Nanobody mutants against an XRE family transcriptional regulator

The target, an XRE family transcriptional regulator from Lactobacillales (possibly one domain of it): MSMGSILKSHRRRHGISQLQLADKLHISRQSISSWENDRAYPSLDNLIALSELYRISIDDLLKDNEELRDKIFRNQNRIKQYQKQLKHLDHELENGRLQEIT

The starting nanobody (VHH): EVQLVESGGGLVQAGGSLRLFCAASGFTVSDYYMAWLRQAPGKRREWVALIKTGGSTKYADSVKDRFTISRDNAKNTVSLQMNSLKPEDTAIYFCARLLLRIIFLWGQGTQVTVSS

Residues are numbered sequentially along each chain, not by an antibody scheme. All structures and binding effects described here were computed, and none was measured in a laboratory.

The site centred on target Leu25 to Ser28, whose backbone formed hydrogen bonds with the binder's CDR1 and CDR3 loops, and on a target helix bearing Asp45, Asn46 and Ala49. Toward the target's C terminus, Leu86, Leu89, Leu93 and Ile101 offered hydrophobic surface to CDR3, CDR2 and the framework. Each mutant of the binder was compared with the parent sequence, meaning the best design at that point.

Leu99Ser, in CDR3, was predicted to diminish binding. The leucine had rested against target Leu25, Asp45 and Ala49, and the mutant could not be placed reliably. A small polar serine probably left that partly hydrophobic patch uncovered.

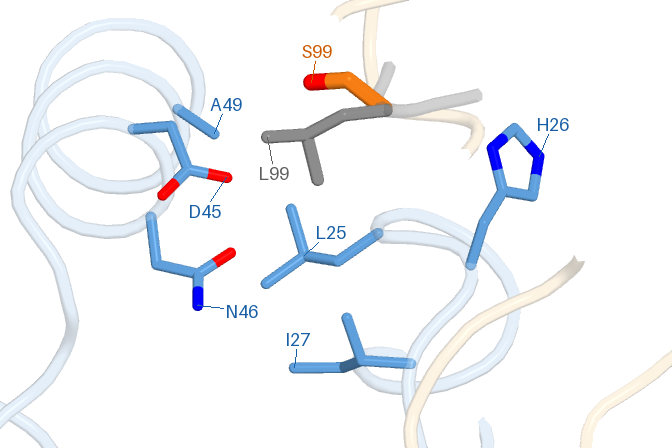
Leu99Ser beside target Leu25, Asp45 and Ala49, with the old side chain in gray, the new one in orange and target residues in blue. The close-ups each come from a single predicted structure, whose polar contacts are dashed; the description keeps to bonds found in a majority of the models.

With Lys52Asp/Leu98Gly, computed binding went down. Binder Lys52 in CDR2 had only grazed target Thr102, and binder Leu98 in CDR3 had only grazed target His26. These marginal contacts did not explain the result, and the mutant gave no dependable pose. Charge reversal or a more flexible loop could have been responsible.

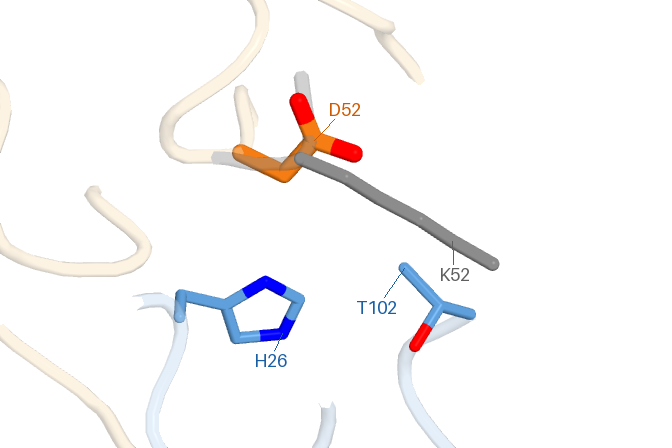
Lys52Asp with target His26 and Thr102.

Leu50Ser, in CDR2, lowered computed binding. The leucine had lain against target Ile101, whereas the mutant's position on the target was uncertain. Loss of that hydrophobic contact was a plausible cause.

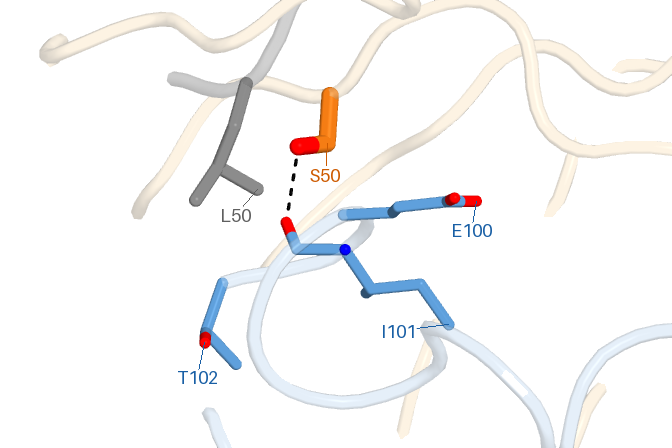
Leu50Ser with target Glu100, Ile101 and Thr102.

Ile103Leu, in CDR3, was predicted to boost binding, and this mutant became the parent sequence. Isoleucine had contacted target Leu89 and Leu93, while leucine met target Ile48, Ala49 and Leu86. Binder Phe104 in turn left target Leu86 for Leu89, Leu93 and Leu98. The two isomers differ only in branching, so the gain seemed to come from a rearranged hydrophobic fit.

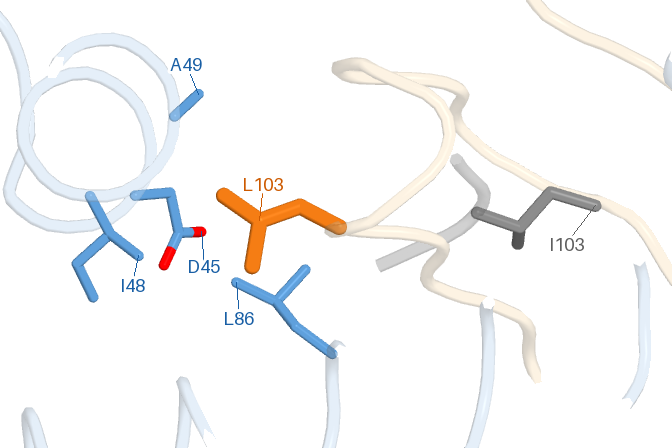
Ile103Leu with target Ile48, Ala49 and Leu86, the old binder laid onto the new pose.

For Ile102His/Phe104Tyr, both in CDR3, computed binding went up, and the pair was carried forward. Ile102 had leaned on target Glu52 and Leu86; histidine formed a hydrogen bond with Glu52 and touched target Asp90. Tyr104 kept the phenylalanine's contacts with target Leu89, Leu93 and Leu98, although binder Leu99 and Leu100 lost their packing against target Leu25. A polar ring plausibly suited the acidic neighbours better than isoleucine, but neither mutation was tested alone.

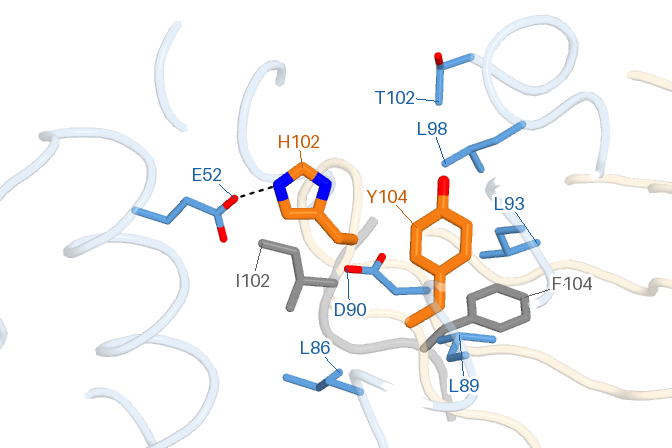
Ile102His/Phe104Tyr with target Glu52, Leu86, Leu89, Asp90, Leu93 and Leu98.

Ser30Asn/Arg101Ile was predicted to diminish binding. Position 30 in CDR1 merely brushed target Ser28 with either side chain. In CDR3, Arg101 had lightly touched target Leu98 and Gln99, and isoleucine made similarly faint contact with target Lys24, His26, Leu98 and Thr102. Binder Leu37 even gained packing against target Leu93, so the contacts offered no clear reason for the decline.

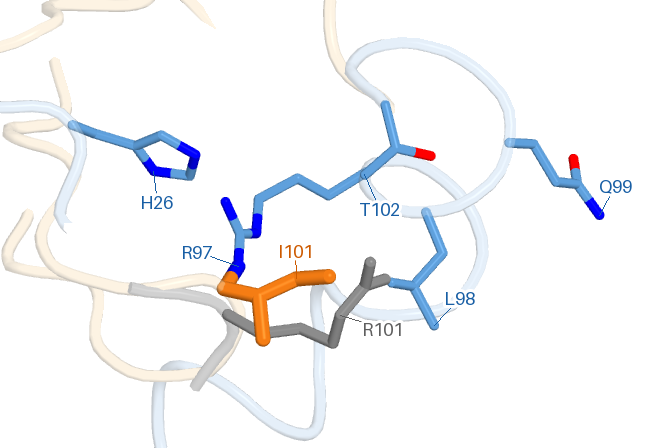
Arg101Ile with target His26, Leu98, Gln99 and Thr102.

Tyr33His, in CDR1, sent computed binding down sharply. Tyrosine had lain against target His26 while their backbones shared a hydrogen bond, and the mutant had no reliable pose. Histidine could in principle make the same backbone bond, which suggested that the tyrosine side chain itself mattered.

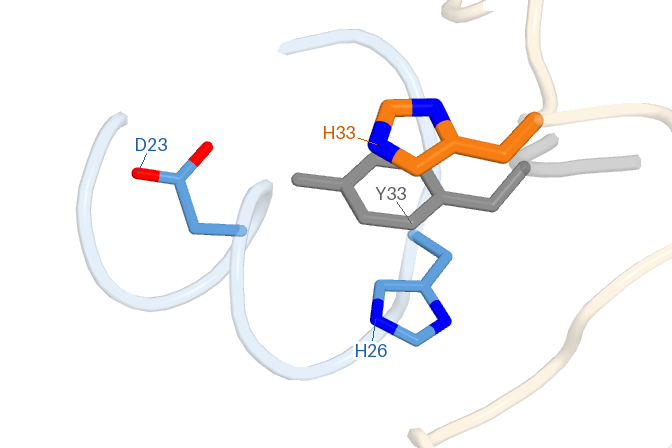
Tyr33His with target Asp23 and His26.

Tyr32Phe, also in CDR1, was predicted to diminish binding greatly. Tyr32 had covered target Ile27 and hydrogen-bonded to target Asn46, and no trustworthy complex emerged with phenylalanine. Since only the hydroxyl was removed, the bond to Asn46 was probably important.

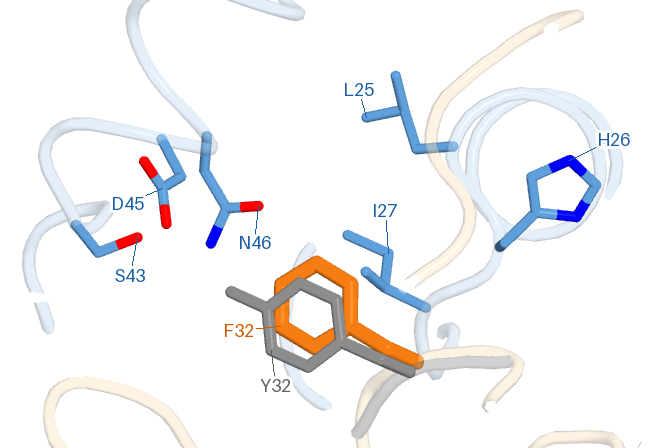
Tyr32Phe with target Ile27, Ser43, Asp45 and Asn46.

With Arg97Asn, at the base of CDR3, computed binding fell steeply. Arginine had formed a salt bridge with target Asp45 and a hydrogen bond with target Tyr82. The mutant's placement was unresolved, but a neutral asparagine could not replace the charge pairing and was probably too short to reach either partner.

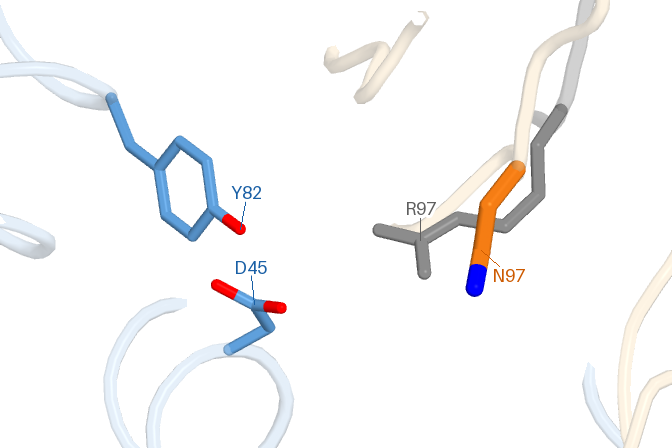
Arg97Asn with target Asp45 and Tyr82.

Tyr32Phe/Leu100Ile brought a large drop in computed binding and gave no dependable pose. Leu100 in CDR3 had made a backbone hydrogen bond with target Leu25 and rested on target Glu52 and Leu53. Removing the Tyr32 hydroxyl had already been very costly alone, so the isoleucine's effect could not be judged.

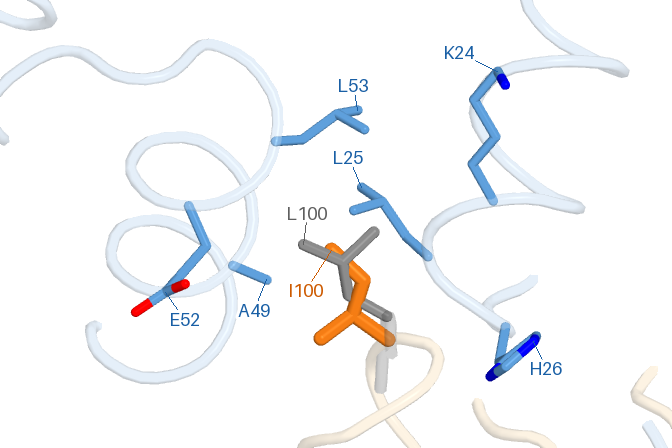
Leu100Ile with target Leu25, Ala49, Glu52 and Leu53.

Tyr33Val/Leu99Val was predicted to diminish binding severely. In the parent sequence, Tyr33 had engaged target His26, and Leu99 had sat against target Asp45 and Ala49. The mutant could not be positioned with confidence. The shorter valines may have underfilled either site or both.

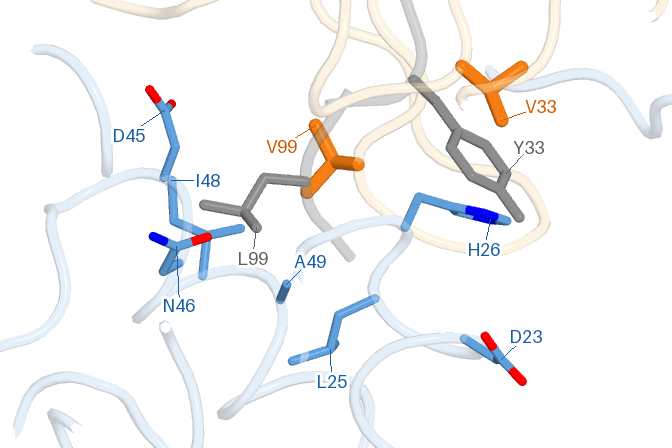
Tyr33Val/Leu99Val with target His26, Asp45 and Ala49.

With Tyr33Arg, computed binding went far down, and no reliable pose remained. A flexible, charged arginine apparently could not stand in for the tyrosine ring against target His26, any more than the smaller histidine could.

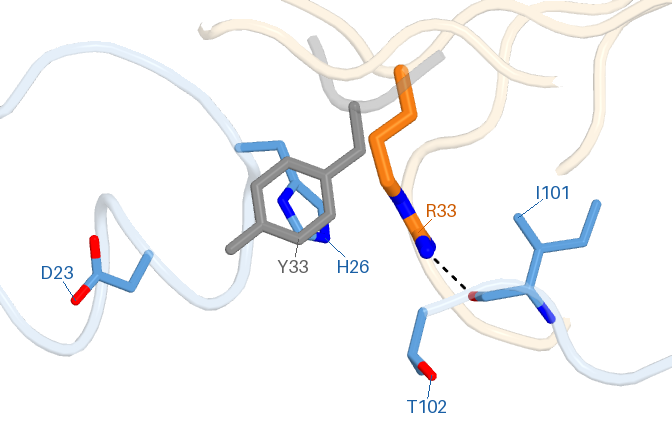
Tyr33Arg with target Asp23, His26, Ile101 and Thr102.

Asp31Glu/Leu99Ala greatly reduced computed binding. Asp31 in CDR1 had hydrogen-bonded to target Ser28 through both backbone and side chain, while Leu99 had contacted target Asp45 and Ala49. The mutant's pose was uncertain. The longer glutamate may have spoiled the bonding geometry, or alanine may have left a gap, as suspected for serine and valine at position 99.

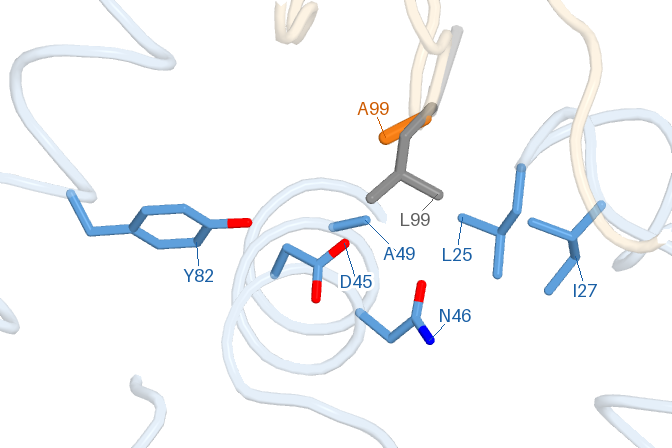
Leu99Ala with target Leu25, Asp45 and Ala49.

Lys52Arg/Leu103Ile was predicted to boost binding and became the parent sequence, restoring the original residue at 103. Lys52 had lacked any lasting target contact, whereas arginine hydrogen-bonded to the backbone of target Thr102. Position 103 moved from target Ala49 and Leu86 to target Leu89, Leu93 and Leu98. Binder Leu99 and Leu100 regained packing against target Leu25, and binder Arg101 formed a salt bridge with target Glu52.

In exchange, binder Leu50 lost its packing against target Ile101, binder Lys58 lost its hydrogen bond to that residue's backbone, and binder Tyr104 left target Leu98. Arginine's reach may have helped, or isoleucine may have fitted better between its new neighbours, but the two effects were not separated.

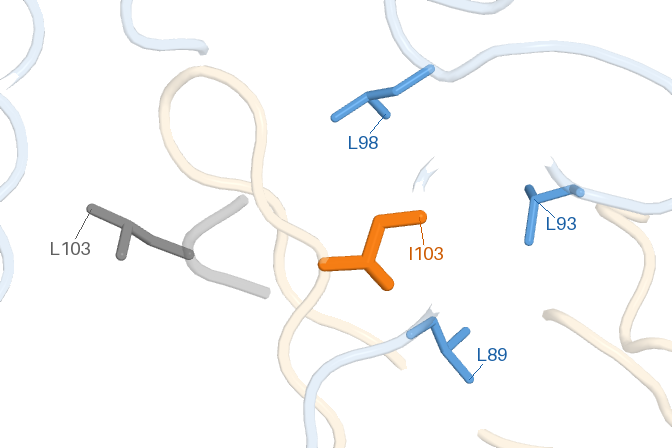
Leu103Ile with target Leu89, Leu93 and Leu98, the old binder laid onto the new pose.

For Leu50Asp/Ile103Asn, computed binding went down markedly. The pose shifted, and asparagine gave up target Leu89, Leu93 and Leu98 for glancing contact with target Ile48 and Ala49. Position 50 only skimmed target Ile101 before and after. Binder Tyr104 regained target Leu98, but binder Tyr33 and Arg52 lost target Thr102, and binder Lys58 lost its bond to the backbone of target Glu100. Both mutations put polar groups near hydrophobic surface, and either could have contributed.

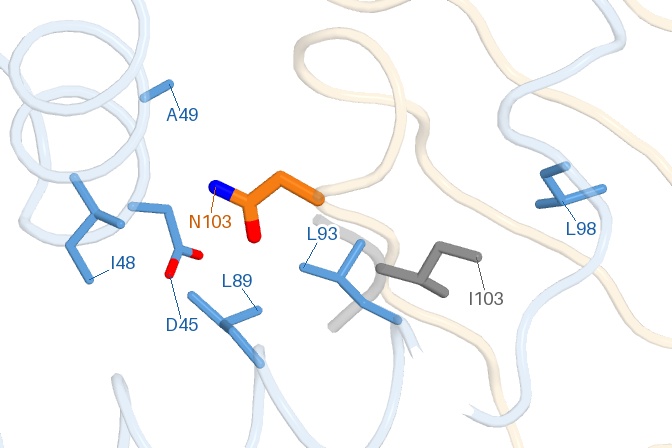
Ile103Asn with target Ile48, Ala49, Leu89, Leu93 and Leu98.

Tyr33Phe/Leu98Thr was predicted to diminish binding substantially. Binder Tyr33 had lain against target His26 and Thr102, and binder Leu98 against the target's own Leu98. No convincing complex was obtained. The missing tyrosine hydroxyl, the smaller and more polar threonine, or both might have accounted for the loss.

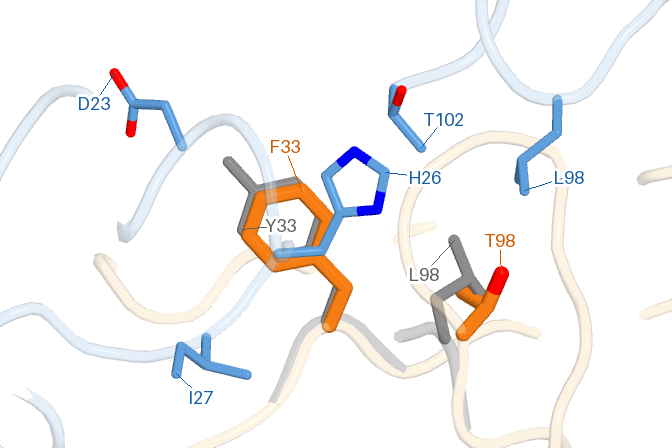
Tyr33Phe/Leu98Thr with target His26, Leu98 and Thr102, the mutant laid onto the earlier design's pose.

The best design overall carried Lys52Arg/Ile102His/Phe104Tyr relative to the start: EVQLVESGGGLVQAGGSLRLFCAASGFTVSDYYMAWLRQAPGKRREWVALIRTGGSTKYADSVKDRFTISRDNAKNTVSLQMNSLKPEDTAIYFCARLLLRHIYLWGQGTQVTVSS

Its computed binding was far above that of the starting nanobody, and its interface was modelled with moderate confidence. In that model, binder His102 contacted target Glu52 and His88, and binder Tyr104 lay against target Leu86 and His88. Framework residues Arg44 to Trp47 added contacts around target Glu94 and Asn95.

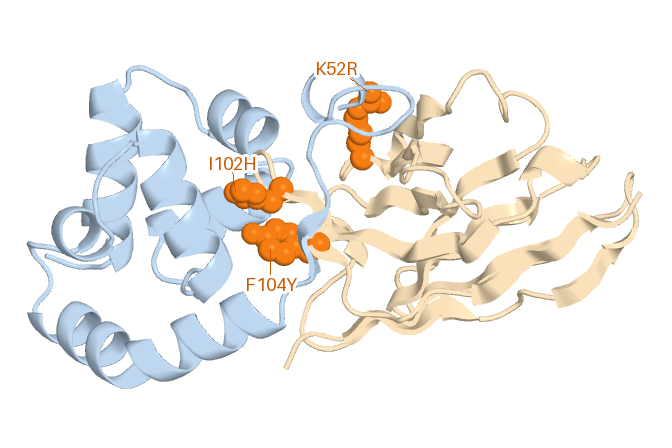
The whole final complex, with the target in pale blue, the binder in pale orange and the side chains that differ from the start as orange spheres.

The predictions favored a binder that paired with the backbone of target Leu25 to Ser28 and kept the side chains around it. Single mutations supported tyrosine at binder position 32 for target Ile27 and Asn46, tyrosine at 33 for target His26, arginine at 97 for target Asp45, and leucine at 99 for target Leu25 and Ala49. Leucine was also preferred to serine at 50, near target Ile101. Position 103 did best with a hydrophobic side chain, either leucine or isoleucine. Binder Arg52, His102 and Tyr104 were favored too, though only as members of paired mutations.

The changes to avoid, by these predictions, were replacing either CDR1 tyrosine, removing the charge at binder position 97, shortening Leu99, and putting small polar side chains against the target's hydrophobic patches.